# Shaping a nanobody against a Coat F domain protein

The target is a Coat F domain-containing protein from Bacillaceae, and the sequence used here may be just one domain of it.

Target sequence: MLDVLQKIIDAACFSINLYQSLCGKMNDEKRKRQLQLFLEHGQKQYQSFQYLHFLINGTYYEHQPRPIVHDSTNDLIDTALFNEVRKTNWSYELFTNFTGTKKQIMKQALKHSLQCAAALLEMVEEVKLEQIRSAHETHG

The binder is a nanobody, a single antibody domain with the binding loops CDR1, CDR2 and CDR3.

Starting nanobody: QVQLVESGGGLVQAEGSLRLSCLVSGDTSFALEMGWYRQAPGKQREFVARINFLDEIKYADSVRGRFTISKDNSKKTLYLQMGSLQPEDTAVYYCRLVSMRSYWGQGTQVTVSS

Computed backbone of the complex, before any changes:
């Protein structure tokens, strides 16, 4: 269970970095505000996961930075979506194995990750369609 | 990135007081905990006090009742109020911030004369 929590913390850090990069690249103000909300929720999730790690192990988890290797906005959104799906799976695993306050922390994490994943799925399709339309208008 | 700059150290007589400050710059959105550590010559760095993001505080046994940790979020500053200082408190005092990684300041010298 601790190793799964460590994986979630690593994924939470990566999501935060992805959302920060996406906010810097995104020109659409509605999407920017949505990404900023995901970032803020992700920050609170990270604090909750580390608090839980401290309660279980007596220490915070010292994770390694994971570099972002993608340049395009579409690739970053796809990567963020995949990462939220992984967080959802690990959060559900811990949710089913924890009780009390730990279970409630995992329940909120699960709800947040599902909400983010659903929104990112819509965003990736919208951005792809806009790029297809823009390409046709430029060549047409 | 996060940068920490300690100040307020100096020479003080036994039973005296000092207030250390740690000015924090950079992104602290993910801060889990801030704390003070100290290192006397020839010894390992040791824990002094910490305060986490839920404002839960812990002190080392050797300083409990004499030192007070606090923070001022508007000034982005961590404090250590040190009272009833003894020569054994002589050390370089370091500020630490734990977030996605640990950050350390450069340290400030505290010297307590007998």
């Amino acid at each position: 269970m601790l190793d799964v929590l460590q994986k979630i913390i690593d994924a939470a850090c990566f999501s935060i970095n992805l959302y920060q990069s996406l906010c810097g690249k995104m020109n659409d103000e509605k999407r920017k505000r949505q990404l900023q909300l995901f970032l803020e929720h992700g920050q609170k999730q990270y604090q909750s996961f580390q608090y839980l790690h401290f309660l279980i192990n007596g220490t915070y988890y010292e994770h390694q930075p994971r570099p972002i290797v993608h340049d395009s906005t579409n690739d970053l959104i796809d990567t963020a979506l995949f990462n939220e799906v992984r967080k959802t799976n690990w959060s559900y695993e811990l949710f089913t194995n924890f009780t009390g306050t730990k279970k409630q922390i995992m329940k909120q994490a699960l709800k947040h990750s599902l909400q983010c994943a659903a929104a990112l799925l819509e965003m990736v399709e919208e951005v792809k369609l806009e790029q297809i339309r823009s390409a046709h208008e430029t060549h047409g | 990135q996060v940068q920490l700059v300690e100040s307020g150290g100096g020479l003080v007589q036994a039973e005296g007081s000092l207030r250390l400050s740690c000015l924090v710059s950079g992104d602290t959105s993910f801060a889990l905990e801030m704390g003070w550590y100290r290192q006397a010559p020839g010894k390992q760095r040791e824990f002094v006090a910490r305060i986490n993001f839920l404002d839960e505080i812990k002190y080392a046994d050797s300083v409990r009742g004499r030192f007070t940790i606090s923070k001022d979020n508007s000034k982005k500053t961590l404090y250590l109020q040190m009272g009833s200082l003894q020569p054994e408190d002589t050390a370089v005092y370091y500020c630490r911030l734990v977030s996605m990684r640990s950050y350390w300041g450069q340290g400030t010298q505290v010297t307590v004369s007998s």

The site is mostly helical, including the target's Cys13, Ile16, Asn17, Gln20, Gln43, Tyr46, Gln47, Gln50 and Tyr51, with Tyr60 and His63 in a loop. Numbering is sequential along each chain and follows no antibody scheme.

Every structure and every effect on binding described here is computed, not measured. Each design is made from, and compared with, the parent sequence, meaning the best one so far. Edits are always in the nanobody.

## Design 1

What happens with phenylalanine in place of Leu32 and lysine in place of Arg96? Leu32, in CDR1, packs against the target's Tyr46, Gln47, Gln50 and Tyr60, while Arg96, in CDR3, makes no lasting contact.

The design ranks far worse and yields no reliable pose. An aromatic ring may be too bulky for the leucine's space, though the two edits cannot be separated.

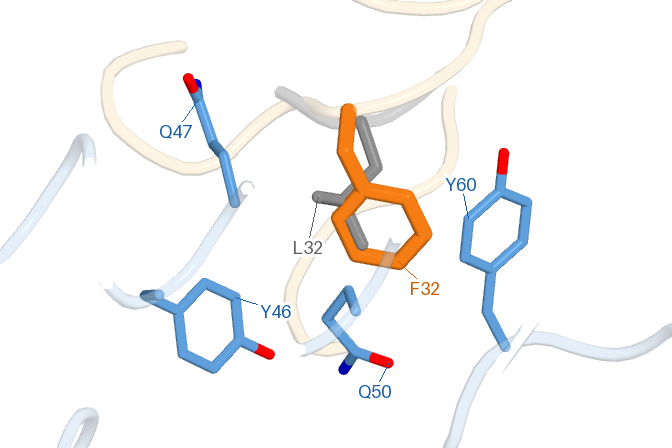
Phenylalanine in place of Leu32 near target Tyr46, Gln47, Gln50 and Tyr60, with the old side chain gray, the new one orange and target residues blue. Each close-up shows one of several predicted models, with close polar atoms joined by dashes; the text follows the consensus of the predictions, so the two can differ.

## Design 2

Glu33, in CDR1, lies against the target's Tyr60. How does isoleucine in place of Glu33 fare?

Predicted binding is much weaker, and the nanobody cannot be placed with confidence. Glutamate can accept a hydrogen bond from a tyrosine hydroxyl and isoleucine cannot, which may explain the loss.

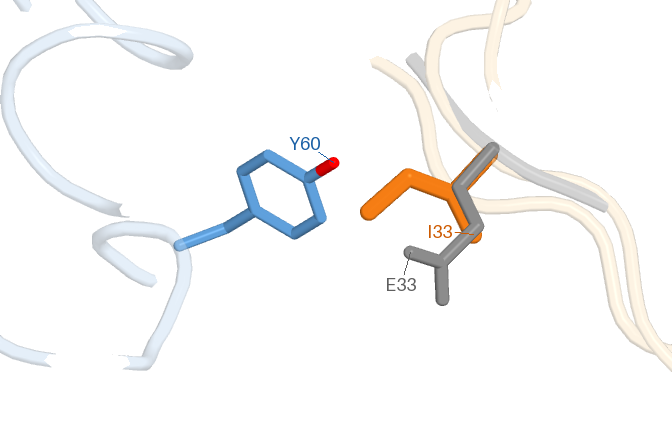
Isoleucine in place of Glu33, laid onto the parent's pose beside target Tyr60.

## Design 3

What about arginine in place of Ser29 and arginine in place of Glu33? Ser29, in CDR1, only grazes the target's Gln43 and Gln47, and Glu33 rests on target Tyr60.

This pair ranks far worse, with no dependable model of the complex. Reversing the charge at position 33 is a plausible cause, but this design alone cannot assign the blame.

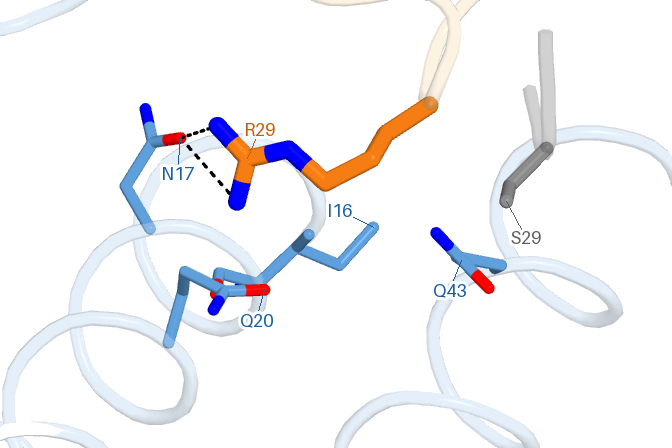
Arginine in place of Ser29, with target Ile16, Asn17, Gln20 and Gln43.

## Design 4

How does valine in place of Glu33 change things at the contact with target Tyr60?

Predicted binding is sharply reduced, and the pose is again uncertain. Every replacement tried here removes the carboxylate, suggesting that this group matters beside the tyrosine.

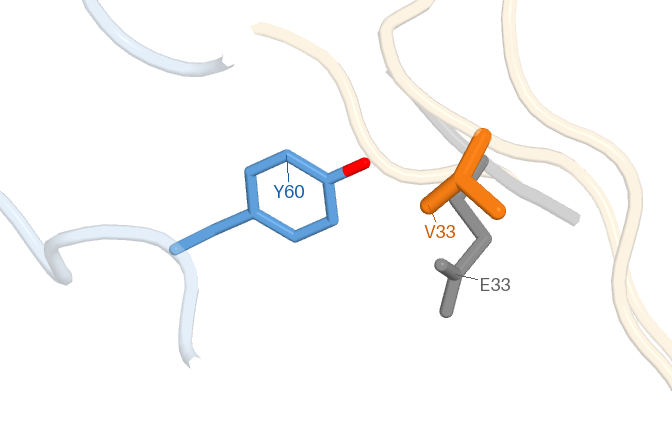
Valine in place of Glu33, next to target Tyr60.

## Design 5

Glu56, in CDR2, only brushes the target's Tyr51. What does methionine in place of Glu56 do?

The design ranks worse, and no trustworthy pose emerges. So faint a contact does not explain the result, although the acidic group may offer a polar interaction that methionine cannot.

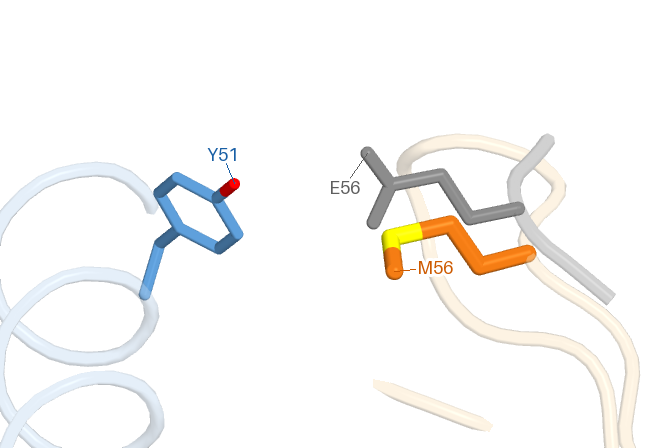
Methionine in place of Glu56, near target Tyr51.

## Design 6

Met100, in CDR3, packs against the target's Cys13, Ile16 and Tyr46, and its backbone hydrogen-bonds to target His63. What follows from arginine in place of Met100?

Predicted binding is stronger, and this becomes the parent sequence. Arg100 lies against target His63 and Pro65. Elsewhere, Ser29 gains a hydrogen bond to target Gln20, Phe30 shifts from target Gln43 to Cys13, and Val98 meets target Tyr60, while Ser99 loses its backbone bond to target Tyr46. The gain may come from this wider resettling of the loops.

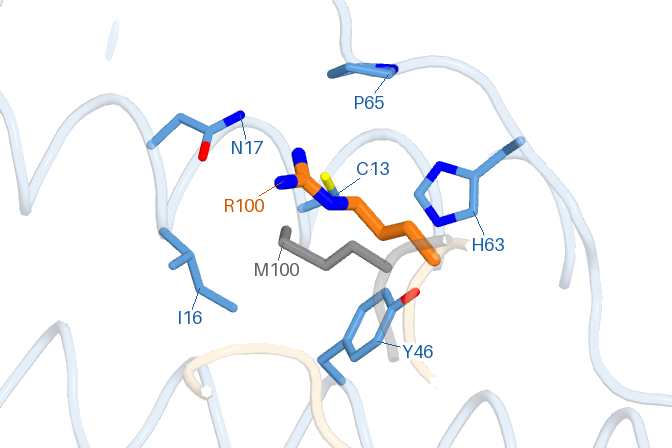
Arginine in place of Met100, among target Cys13, Ile16, Asn17, Tyr46, His63 and Pro65.

## Design 7

Phe53, in CDR2, sits against the target's Gln47 and Tyr51. What is the effect of leucine in place of Phe53?

The result ranks far worse and has no convincing pose. Leucine is also hydrophobic, so the broad, flat ring is probably what suits this patch.

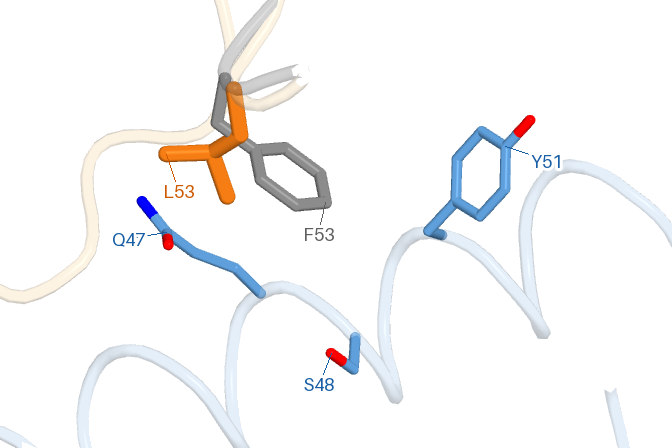
Leucine in place of Phe53, laid onto the parent's pose with target Gln47, Ser48 and Tyr51.

## Design 8

What comes of asparagine in place of Ala31 and glutamine in place of Leu32? The Ala31 backbone hydrogen-bonds to the target's Gln47, and Leu32 nestles among target Tyr46, Gln47, Gln50 and Tyr60.

Predicted binding is greatly reduced, leaving the pose unresolved. Burying a polar amide where leucine sat could be costly, but the edit at position 31 may also contribute.

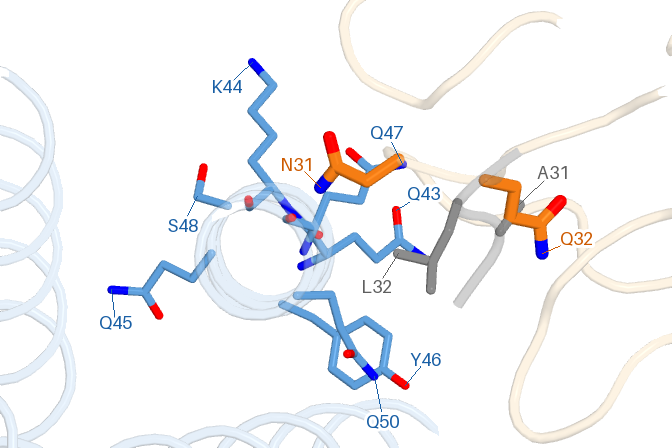
Asparagine in place of Ala31 and glutamine in place of Leu32, laid onto the parent's pose near target Gln43, Tyr46, Gln47 and Gln50.

## Design 9

Arg100 rests on the target's His63 and Pro65. How does leucine in place of Arg100 compare?

It ranks worse. Leu100 packs against target Tyr46 and makes a backbone hydrogen bond to target His63, but no longer packs on His63 or Pro65. A shorter, branched side chain may lack the reach this position needs.

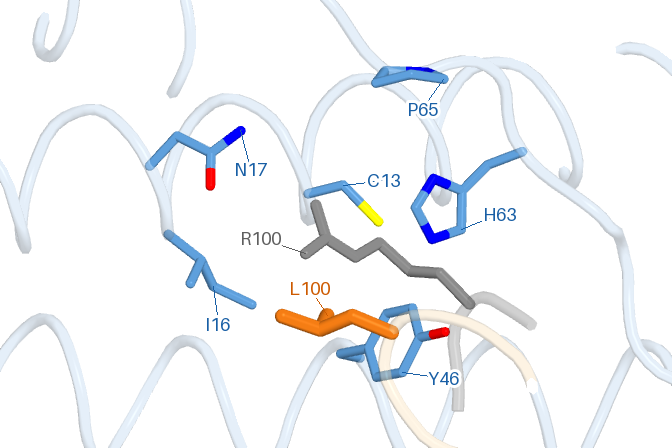
Leucine in place of Arg100, with target Cys13, Ile16, Asn17, Tyr46, His63 and Pro65.

## Design 10

Phe30, in CDR1, packs against the target's Cys13, Ile16 and Tyr46. What happens with threonine in place of Phe30?

Predicted binding is improved, and the edit joins the parent sequence. Thr30 touches target Gln43 and Tyr46. Arg100 now hydrogen-bonds to target Asn17 and packs on target Tyr46, and Glu56 settles against target Tyr51, though Ser29 loses its bond to target Gln20. Removing the ring probably frees room for the arginine.

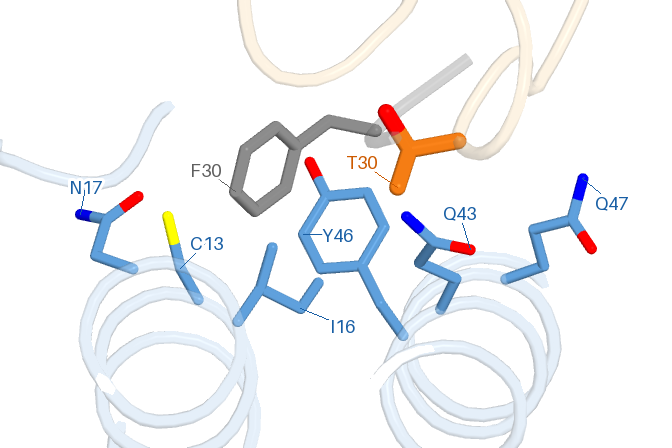
Threonine in place of Phe30, with target Cys13, Ile16, Asn17, Gln43, Tyr46 and Gln47.

## Design 11

Leu54, in CDR2, lies on the target's Tyr51, and Val98, in CDR3, on target Tyr60. How do lysine in place of Leu54 and isoleucine in place of Val98 fare together?

The design ranks better, and both edits carry forward. Each new residue keeps the same partner. Lysine may lay its long chain and positive charge along the aromatic ring, and isoleucine may fill its space more fully, but neither can be credited alone.

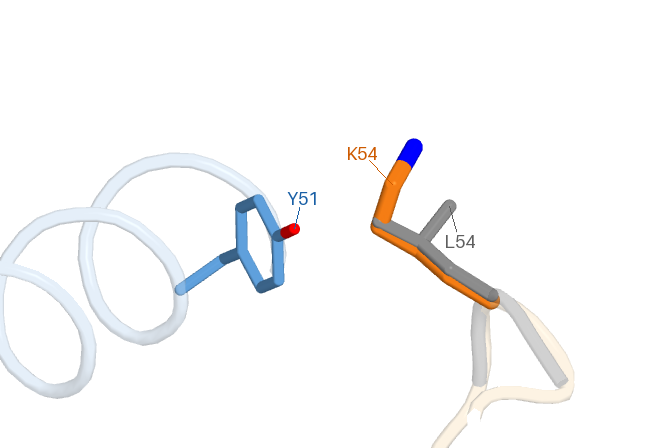
Lysine in place of Leu54, beside target Tyr51.

## Design 12

Ser29 now packs against the target's Gln43 and hydrogen-bonds to it. What does arginine in place of Ser29 do by itself?

Predicted binding is essentially unchanged, so the parent sequence stays. Arg29 still touches target Gln43 and trades that hydrogen bond for one from its backbone to target Gln47. This tolerance points to position 33 as the likelier problem in design 3, although the parent has since changed.

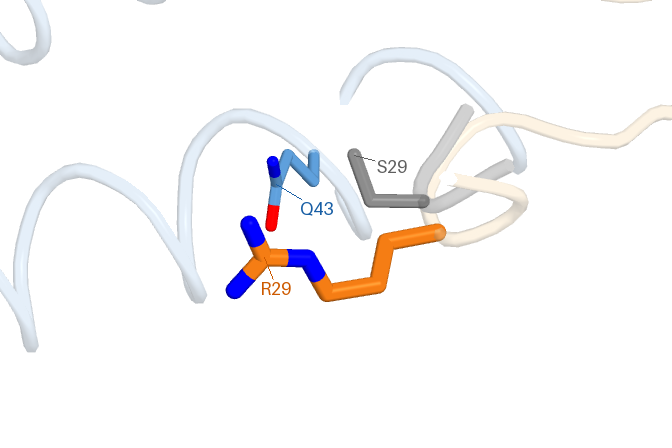
Arginine in place of Ser29, beside target Gln43.

## Design 13

What about valine in place of Phe53 and asparagine in place of Arg100? Phe53 covers the target's Gln47 and Tyr51. Arg100 now packs on target Cys13, Ile16, Tyr46 and His63, hydrogen-bonds to Asn17 and the Cys13 backbone, and bonds to His63 through its own backbone.

Predicted binding is weaker. Val53 touches only target Gln47, while Asn100 bonds to the target's His63 backbone and packs on His63 and Pro65. CDR1 loosens too: Ser29 and Ala31 lose their hydrogen bonds, and Thr30 leaves target Gln43. Both new side chains are probably too short, though their shares are unknown.

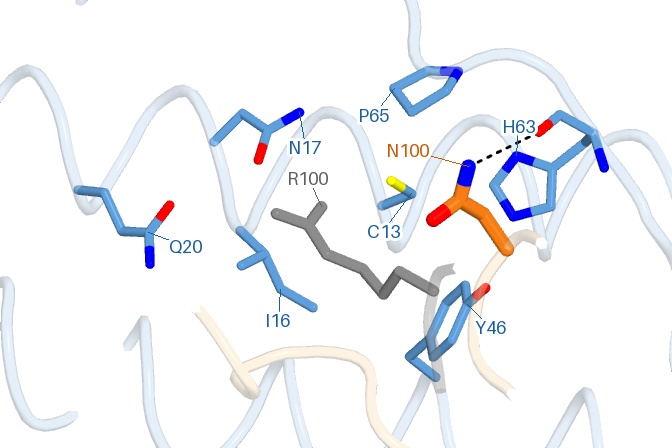
Asparagine in place of Arg100, with target Cys13, Ile16, Asn17, Gln20, Tyr46, His63 and Pro65.

## Design 14

Ser99, in CDR3, hydrogen-bonds to the target's Tyr46 through its backbone. What follows from arginine in place of Ser99?

The design ranks far worse. The backbone bond survives, but Arg100 loses its packing on target Ile16 and its bond to the Cys13 backbone, and Ser29 stops packing on target Gln43. The large side chain adds no contact and may distort the loop.

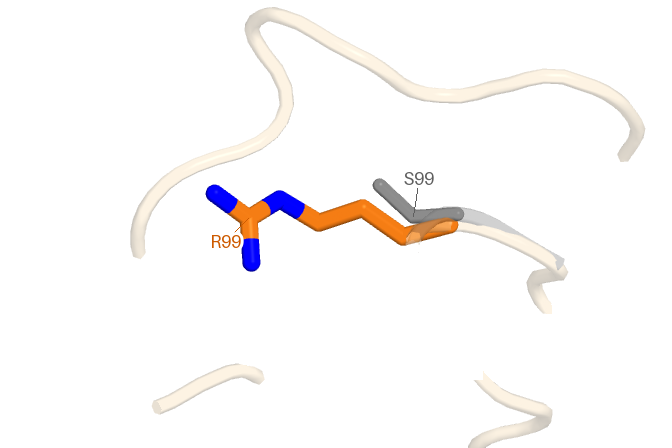
Arginine in place of Ser99, with no target residue close enough to be drawn.

## Design 15

Arg100 spans the target's Cys13, Ile16, Tyr46 and His63, with side-chain bonds to Asn17 and the Cys13 backbone. What does methionine in place of Arg100 do in this parent?

It ranks about the same, and arginine is kept. Met100 preserves the packing and the backbone bond to target His63, but the side-chain hydrogen bonds go, as does the Ser29 bond to target Gln43. Length and flexibility seem to matter more than charge here, and arginine's earlier advantage may have depended on its neighbors.

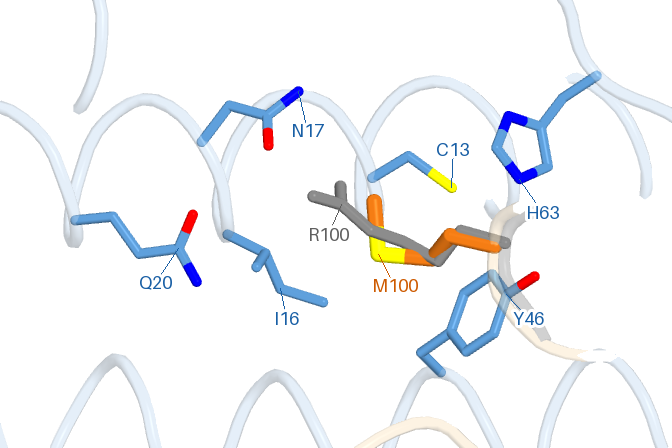
Methionine in place of Arg100, with target Cys13, Ile16, Asn17, Gln20, Tyr46 and His63.

## Design 16

Lys54 lies along the target's Tyr51. How does asparagine in place of Lys54 compare?

Predicted binding is reduced. Asn54 scarcely reaches the tyrosine, probably because it lacks the hydrocarbon surface that both leucine and lysine offer the ring.

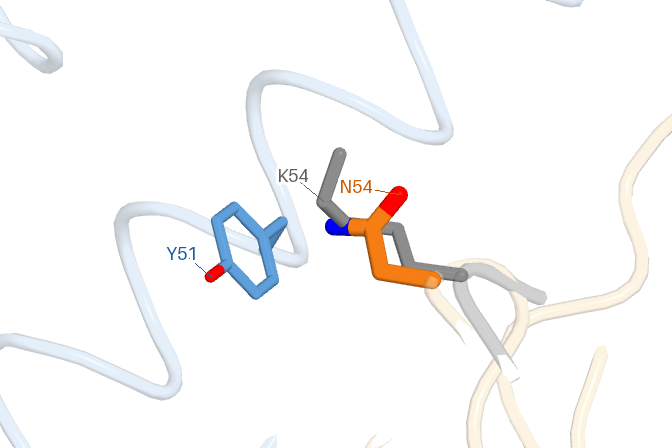
Asparagine in place of Lys54, near target Tyr51.

## Design 17

Ile98 packs against the target's Tyr60. What is the effect of tyrosine in place of Ile98?

Predicted binding is far weaker. Tyr98 touches target Tyr60 and Glu62 and hydrogen-bonds to the target's Tyr61 backbone, but Glu33 loses the hydrogen bond it makes to Tyr60 in the parent. The bulky ring may disrupt a pairing worth more than its new contacts.

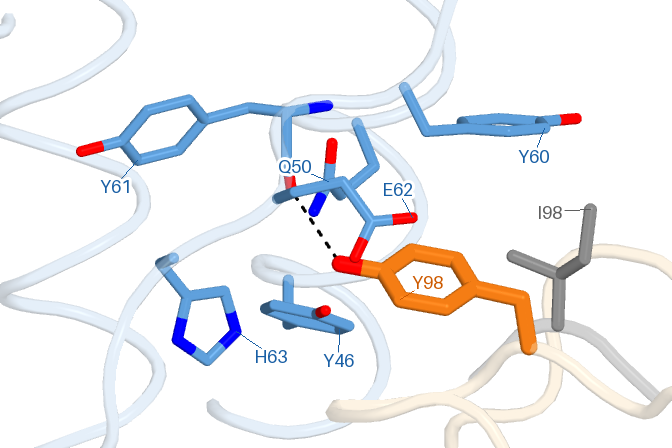
Tyrosine in place of Ile98, with target Tyr46, Gln50, Tyr60, Tyr61, Glu62 and His63.

## The overall best

Design 11 ranks far better than the starting nanobody, and its modelled interface is confident. It carries threonine in place of Phe30, lysine in place of Leu54, isoleucine in place of Val98 and arginine in place of Met100.

Final nanobody: QVQLVESGGGLVQAEGSLRLSCLVSGDTSTALEMGWYRQAPGKQREFVARINFKDEIKYADSVRGRFTISKDNSKKTLYLQMGSLQPEDTAVYYCRLISRRSYWGQGTQVTVSS

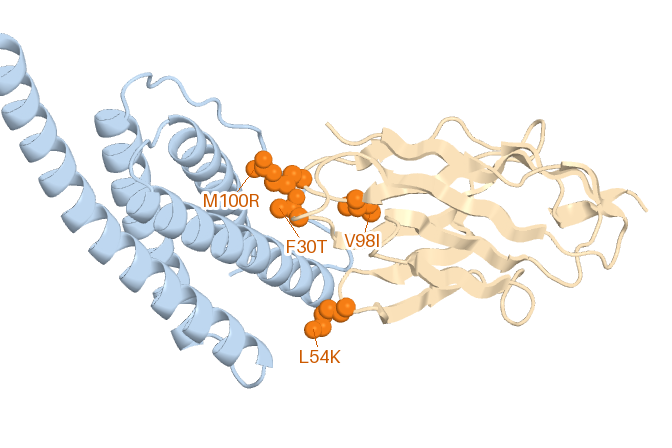
The whole final complex, with the target pale blue, the nanobody pale orange and side chains that differ from the start as orange spheres.

## What this target wants

The predictions favor a binder that gathers around the target's Tyr46, Tyr51 and Tyr60. In CDR1, they favor a small residue such as threonine at 30, the Ala31 backbone bonded to target Gln47, leucine at 32 and glutamate at 33 to pair with target Tyr60. Positions 31 and 32 were only changed alongside other edits, so that evidence is less direct. Position 29 accepts serine or arginine.

In CDR2, the favored arrangement surrounds target Tyr51 with an aromatic ring at 53, a side chain with ample hydrocarbon, such as lysine, at 54, and glutamate at 56. In CDR3, it is a compact aliphatic residue at 98, serine at 99 and a long, flexible arginine or methionine at 100, reaching target Cys13, Ile16, Tyr46 and His63.

The predictions argue against removing the acids at 33 and 56, losing the ring at 53, shortening 54 or 100, and putting bulky side chains at 30, 98 or 99.